Researcher: How does a small helical binder cover exposed hydrophobic side chains while accommodating the charged groups beside them? That is the problem at this site on a C-type lectin domain-containing protein from Ovalentaria.

Target: MQWSLYLLILMGQCCLFTCRLYEYHFIKENKSWSEAQTYCREKYTDLAKVFDMTDMSRLRNSTQNQGEAWIGLNNNTGGNRTWRWSLPGVEYIHNDSSWNLNGRYGTEPGPGNCGRKRDKLVDVSCHHPMWFICYDEKKKDNKKLYLIEEKKNWTQAQNYCRYNHTDLASGLDQVDGEEMKALITTTFSAWVGLFRDSWRWSDGSNSSFRYWDMELFNDEQSNKTCAMTLLNRSGKWSSDECDKEKPFFCYDDKLILIKENKTWKEALDYCRESHRGLVSITNLQEQGWVQDKAKNASSPFVWLGLRYSCTLDLWFWVNDKLVCYEKWSREGKTEDCGRAVGMMRGGQYEWVSQRDNETYNFVCFK

Starting minibinder: GFTRKELIERLETAGTVLRAAIRSSAASIENFQKLIEEGSKKALEEAEETLERIKEHTKLINKILRVIASLIKQLEELQ

The two are predicted to dock like this:
């Protein structure tokens, strides 16, 4: 074998060190939703949660089965409706001034489950057809928002934006921003990516991702409070009675929140001694999965395996990964010796550089 | 000047980033080949973006190698 081939083989072996932070497992045994939940919690971590379409693809690829299977989403606890943004990774944070009638819209007991934008947000029936605004992460230098002058209900608009762009416009930064103001002055109202429901993930995840089947899912059926994926319909979701017995998906994550305050170096040493190391985040899905751990922290930040090298003038992951995905807070990136990175426990779970002698909770990669 | 311990720590960091850059470059080269084999207009546009990432990785690798050489020289001067 030539030297160039040896280098490619070594690179392939280095790629083998890229362990995923989570795995899906299909369980062919038929169980009720609660029995499936118990099984997953005993053998793995929990019933499957899904952060976005990448997670859906991984879940679908974990089996050849083409039937119905339980996932971890449920509406069987009777909780109040919670507002959510369609774009994964954007947390809903309420701001009365964004809503019409000084915040009276968007509260209980309002009739609408979807948000439209004119000057302000208004909750309306998700079935009403109207124009809508897509967000596109990859489009043009400065243009991220696109008005679509086709009347669609909210779900149709979401599907259009996810297929042709990235998603419906999401987050108050977009919806209350200057680009949105310019677009709305040419229309009277349009859908944005705002919706609410009472569906909750079994593991308490904040994931706002929904993938309901437009033909089969009926959110008005009060006795069907457990969600299933329809593998023969591209993994789209519907609901069923929780006592029905079905195969199911579990997930097994490799993340552990350590609720002890340690300096960055102490946290790194702890994770390397007890586990594999401090967590790295290389994509949107990993950010979402780590956020779900971080929300339970007892410190305002949790340490990540990200550190600044003032010798190289760059940020790096201590587990041999380059920084490509970033979630920096505004002005939170201080490039200085002795800096490491903490994820905020709340808000948008943004990254903030901190002096490495600060003490915080941290997330290990098991 | 840096102590011997500080120089060794800086070398370890440089090694970590070097491995990361090499792994990233290898992955980008493999993706570039797949995109060229596909050959669609969209795939060729992505191939151009991938080529730019490979060039960036190469610049980074060269910078890291210069830093490593400098750190080794400093360690030798402490002998």
């Amino acid at each position: 074998m030539q030297w160039s081939l040896y280098l490619l083989i070594l690179m392939g072996q280095c790629c083998l060190f890229t362990c995923r932070l989570y795995e899906y497992h299909f369980i062919k045994e038929n169980k009720s939703w609660s029995e499936a939940q118990t099984y997953c919690r005993e053998k793995y971590t929990d019933l499957a949660k899904v952060f976005d379409m990448t997670d859906m693809s991984r879940l679908r690829n974990s089996t050849q089965n083409q039937g119905e299977a339980w996932i971890g989403l449920n509406n069987n606890t009777g909780g109040n409706r919670t507002w959510r943004w369609s774009l994964p990774g954007v947390e809903y944070i309420h701001n009365d001034s964004s809503w019409n009638l000084n915040g009276r819209y968007g509260t209980e007991p309002g009739p609408g489950n979807c948000g439209r934008k004119r000057d302000k947000l208004v909750d309306v029936s998700c079935h009403h057809p109207m124009w809508f605004i897509c967000y596109d992460e990859k489009k043009k230098d400065n243009k991220k928002l696109y008005l679509i002058e086709e009347k669609k209900n909210w779900t149709q608009a979401q599907n259009y934006c996810r297929y042709n762009h990235t998603d419906l416009a999401s987050g108050l930064d977009q919806v209350d921003g200057e680009e949105m103001k310019a677009l709305i002055t040419t229309t009277f109202s349009a859908w944005v990516g705002l919706f609410r429901d009472s569906w909750r993930w079994s593991d308490g995840s904040n994931s706002s991702f929904r993938y309901w089947d437009m033909e089969l899912f009926n959110d008005e059926q009060s006795n069907k409070t457990c969600a299933m994926t329809l593998l023969n319909r591209s993994g789209k979701w519907s609901s069923d009675e929780c006592d029905k017995e079905k195969p199911f998906f579990c997930y097994d994550d490799k993340l552990i929140l350590i609720k002890e305050n340690k300096t960055w170096k102490e946290a790194l040493d702890y994770c390397r001694e007890s586990h594999r190391g401090l967590v790295s985040i290389t994509n949107l899905q990993e950010q979402g999965w780590v956020q779900d751990k971080a929300k339970n922290a007892s410190s305002p930040f949790v340490w990540l395996g990200l550190r600044y090298s003032c010798t190289l003038d760059l940020w790096f992951w201590v587990n041999d990964k380059l920084v490509c995905y970033e979630k920096w807070s505004r002005e939170g990136k201080t490039e200085d010796c002795g800096r490491a990175v903490g994820m905020m426990r709340g808000g948008q779970y943004e990254w903030v550089s901190q002096r490495d002698n600060e003490t915080y909770n941290f997330v290990c990669f098991k | 000047g840096f102590t011997r311990k500080e120089l060794i720590e800086r070398l370890e960091t440089a090694g970590t980033v070097l491995r990361a850059a090499i792994r990233s470059s290898a992955a980008s080269i493999e993706n570039f080949q797949k995109l060229i084999e596909e050959g669609s207009k969209k795939a060729l546009e992505e191939a151009e973006e991938t080529l730019e990432r490979i060039k960036e990785h190469t610049k980074l690798i060269n910078k890291i190698l210069r830093v490593i050489a400098s750190l080794i020289k400093q360690l030798e001067e402490l002998q």

Modeller: The binder's first helix lies across target Leu312, Leu314, Phe316 and Leu322, with two arginines reaching target Asp320. All structures and binding effects here, however plausible, are computed rather than measured.

Researcher: Binder Arg10 hydrogen-bonds to target Thr311, and Arg19 forms a salt bridge with target Asp320. Would Arg10→His/Arg19→Leu make a poorer binder?

Modeller: No, it is predicted to be about as good, so the starting design remains the baseline. Both replacements rest against the same partners in a shifted pose, and binder Phe2 reaches Thr311. Packing may offset the lost polar bonds.

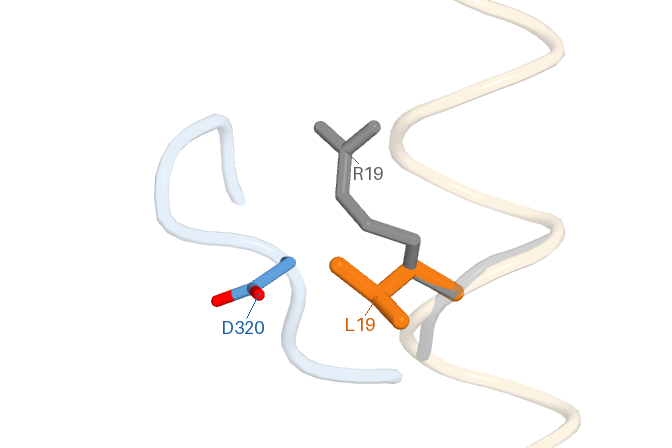
Arg19→Leu near target Asp320, with the old side chain gray, the new one orange and the target blue. The close-ups each come from a single predicted structure, whose polar contacts are dashed; only those that persist from model to model count as bonds in the text.

Researcher: Binder Ala21 sits against target Leu322, while Ile64, on the second helix, grazes target Leu312. Does Ala21→Gly/Ile64→Asp bind better or worse?

Modeller: Far worse, in the prediction. No reliable pose emerges. Glycine may loosen the helix and aspartate puts charge near a leucine; either could be responsible.

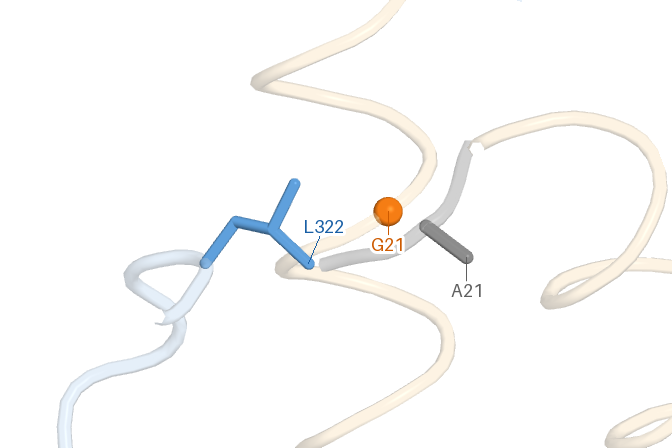
Ala21→Gly near target Leu322.

Researcher: Binder Ala26 touches target Met11. What happens with Ala26→Glu?

Modeller: Predicted binding falls sharply. The glutamate finds no stable partner, the binder moves, and its Ala21 leaves target Leu322. A long, charged side chain probably fits poorly where a methyl group met methionine.

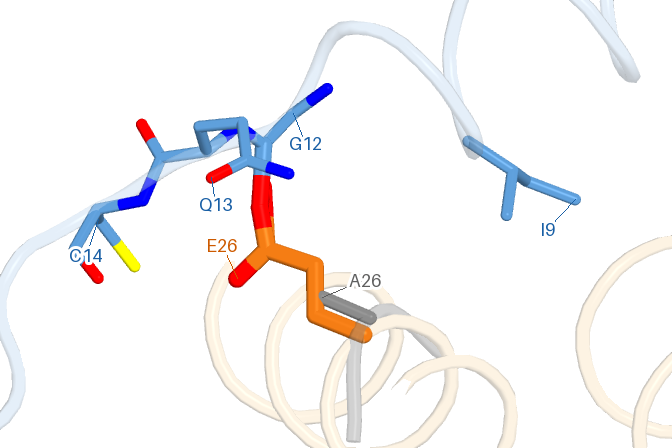
Ala26→Glu with target Ile9, Gly12, Gln13 and Cys14.

Researcher: Binder Val17 nestles among target Leu312, Leu314 and Phe316, while Arg23 touches target Cys14 and pairs with Asp320. Where does Val17→Lys/Arg23→Glu stand?

Modeller: Far behind the baseline in modelled binding, with no dependable pose. Lysine in a hydrophobic cluster and glutamate facing aspartate are both plausible causes.

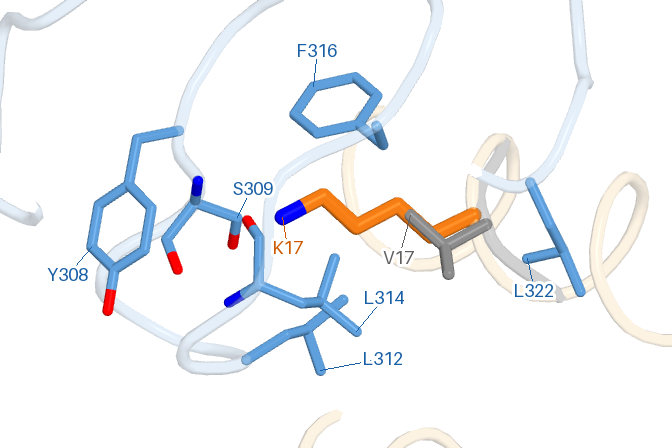
Val17→Lys amid target Leu312, Leu314, Phe316 and Leu322.

Researcher: Binder Ile22 contacts target Met11, and Ile64 skims target Leu312. What does Ile22→Leu/Ile64→Glu do to binding?

Modeller: Decline, predicted to be steep. The pose becomes uncertain. A second setback with an acid at binder position 64 casts suspicion on that charge, though neither step isolates it.

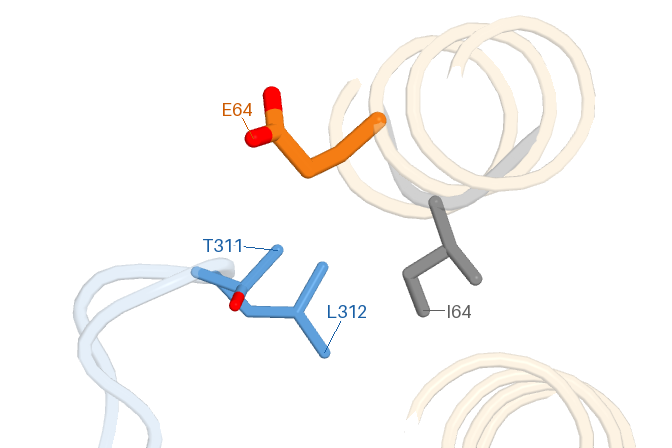
Ile64→Glu near target Thr311 and Leu312.

Researcher: Suppose Arg23→Phe replaces the binder arginine that meets target Cys14 and Asp320. Is binding poorer?

Modeller: No, it is computed to be about the same, and the baseline stays. The ring lies against both residues, and binder Ile64 settles onto target Leu312. This salt bridge appears replaceable.

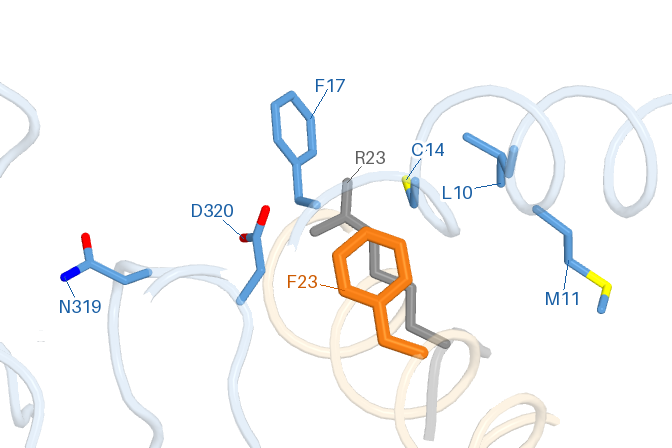
Arg23→Phe with target Cys14, Phe17 and Asp320.

Researcher: Does Arg23→Met/Ile64→Leu, changing that same arginine and the binder isoleucine bordering target Leu312, bind better or worse?

Modeller: Worse; predicted binding drops. Leu64 meets Leu312, but the pose shifts, binder Lys63 loses its packing there, and Met23 only brushes target Met11 and Cys15. Unlike phenylalanine, methionine abandons the arginine's partners, which may contribute.

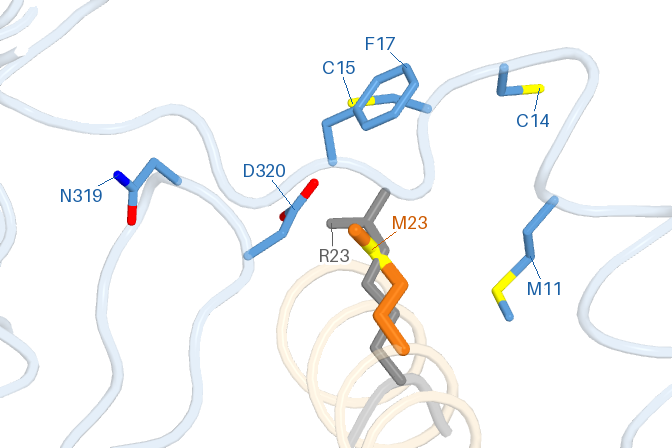
Arg23→Met with target Met11, Cys14, Cys15 and Asp320.

Researcher: What happens with Val17→Gln alone, where the binder meets target Leu312, Leu314 and Phe316?

Modeller: Expected binding decreases greatly, and no convincing pose remains. Even a neutral polar group seems unwelcome in this cluster, consistent with the lysine variant.

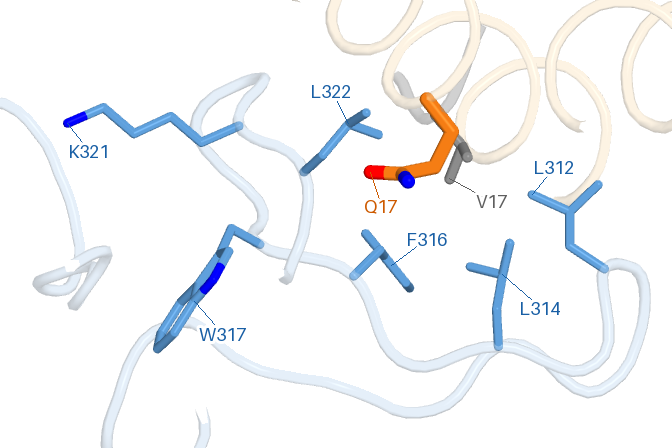
Val17→Gln amid target Leu312, Leu314 and Phe316.

Researcher: Binder Arg10 hydrogen-bonds to target Thr311, and Ser24 touches target Leu322. Where does Arg10→Asn/Ser24→Glu stand?

Modeller: Ahead in predicted binding, so it becomes the baseline. Asn10 keeps the hydrogen bond and adds packing against Thr311. Glu24 stays on Leu322, although binder Ala21 and Leu60 ease away from it. This step cannot divide the credit between the mutations.

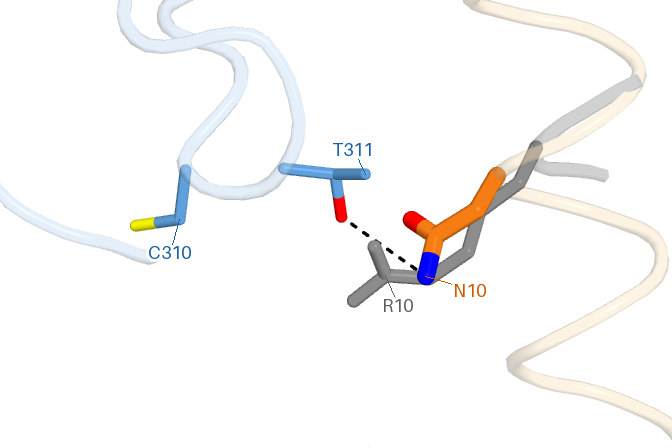
Arg10→Asn beside target Cys310 and Thr311.

Researcher: Binder Asn31, on the first helix, has no regular partner, and Ile64 hardly reaches target Leu312. A verdict on Asn31→Leu/Ile64→Val?

Modeller: Improvement, as modelled, and both mutations carry forward. The pose shifts, yet Leu31 has no lasting contact and Val64 remains marginal, so the contacts do not explain the gain.

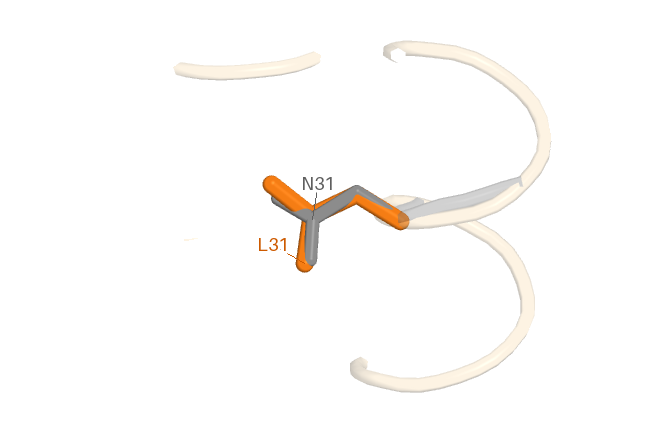
Asn31→Leu, with no target residue close enough to draw.

Researcher: Binder Asn62, on the second helix, also lacks a consistent target contact. Would Asn62→Thr make a poorer binder?

Modeller: No, a better one by prediction, and it joins the baseline. Thr62 has no partner either, but binder Leu35 now meets target Trp3, and binder Glu46 and Glu49 form salt bridges with target Lys138. The effect is presumably indirect, perhaps through how the helices sit.

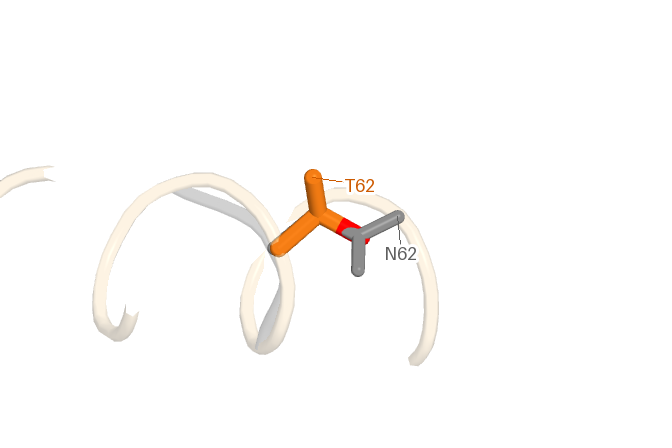
Asn62→Thr, with no target residue within drawing range.

Researcher: In this baseline, binder Ala21 grazes target Leu322, while Arg53 hydrogen-bonds to the backbone of target Gln13 and touches Cys14. Is Ala21→Lys/Arg53→Val better or worse?

Modeller: Much worse in computed binding. Val53 loses both contacts, and Lys21 scarcely reaches Leu322. The pose shifts, drawing binder Ala20 off target Lys321 and Leu322. Losing the arginine's reach may matter, as may crowding by lysine.

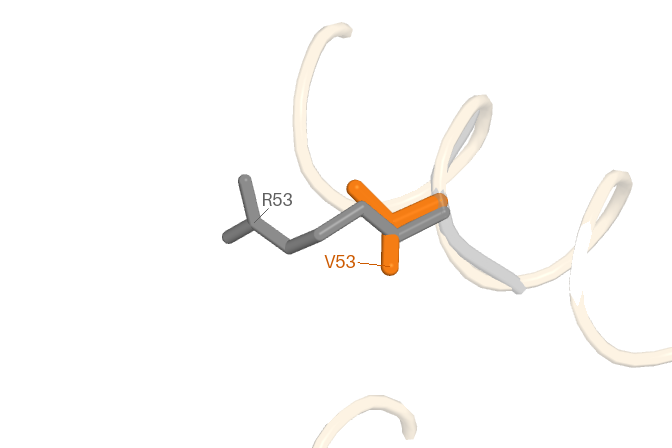
Arg53→Val, with no target residue near enough to show.

Researcher: Binder Val67, on the second helix, rests on target Leu312. What happens with Val67→Ala?

Modeller: Predicted binding decreases. Alanine hardly reaches the leucine, and binder Glu46 and Arg53 lose hydrogen bonds to the target backbone. Valine's extra bulk probably helps seat this helix.

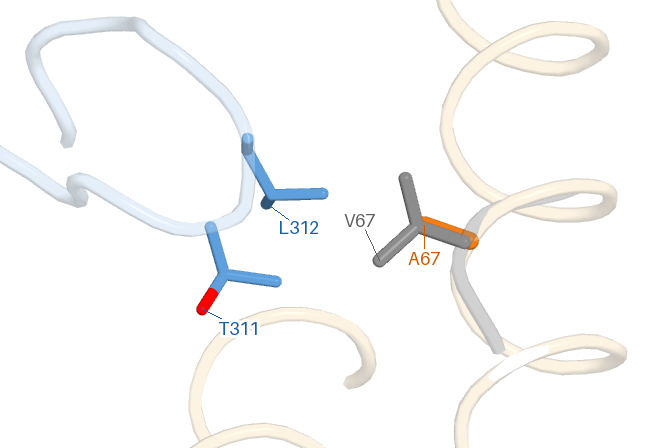
Val67→Ala near target Thr311 and Leu312.

Researcher: Binder Glu24 now lies against target Cys15, Leu16 and Leu322, and hydrogen-bonds to the backbone of Leu16 and Phe17. Where does the reversion Glu24→Ser stand?

Modeller: Far behind the baseline in predicted binding. Serine keeps only Leu322, the pose moves, and binder Leu31 loses a contact it has by now acquired with target Leu16. Glutamate's length and ability to accept backbone hydrogen bonds seem important in this pose.

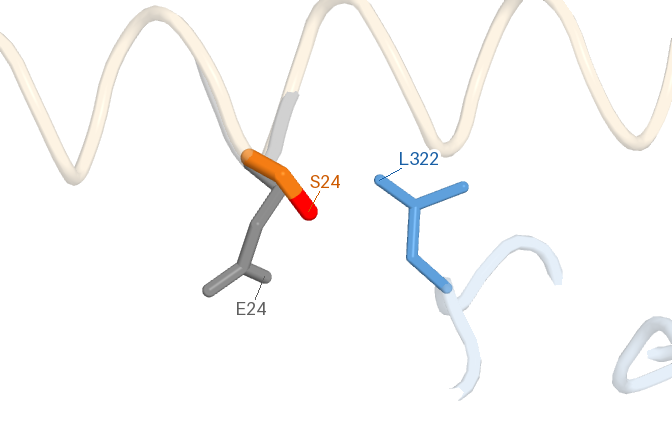
Glu24→Ser beside target Leu322.

Researcher: Which design comes out best overall?

Modeller: The one carrying Arg10→Asn/Ser24→Glu/Asn31→Leu/Asn62→Thr/Ile64→Val. It is predicted to bind far better than the start, with a confidently modelled interface.

Its sequence: GFTRKELIENLETAGTVLRAAIRESAASIELFQKLIEEGSKKALEEAEETLERIKEHTKLITKVLRVIASLIKQLEELQ

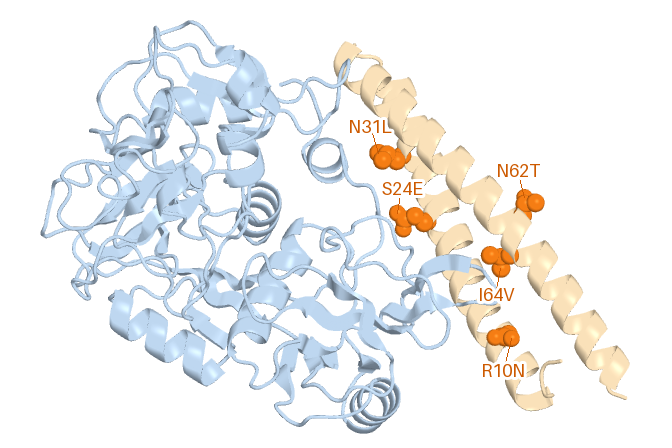
The final complex, with the target pale blue, the binder pale orange and the mutated side chains as orange spheres.

Researcher: What does this target want from a binder?

Modeller: The predictions favor hydrophobic side chains such as valine at binder positions 17 and 67, covering the patch around target Leu312, and glutamate at 24 to reach the target backbone. The best design also places binder Asn10 on target Thr311, Arg53 by target Gln13, and Glu46 and Glu49 against target Lys138. Threonine at binder position 62 is favored, apparently indirectly, as are Leu31 and Val64 together. Either starting salt bridge to target Asp320 seems replaceable when packing remains.

On the binder, the predictions argue against polar residues at 17, shortening 24 or 67, and glutamate at 26 in the starting pose. Acids at 64, glycine or lysine at 21 and loss of Arg53 also look risky, though that evidence comes only from paired mutations.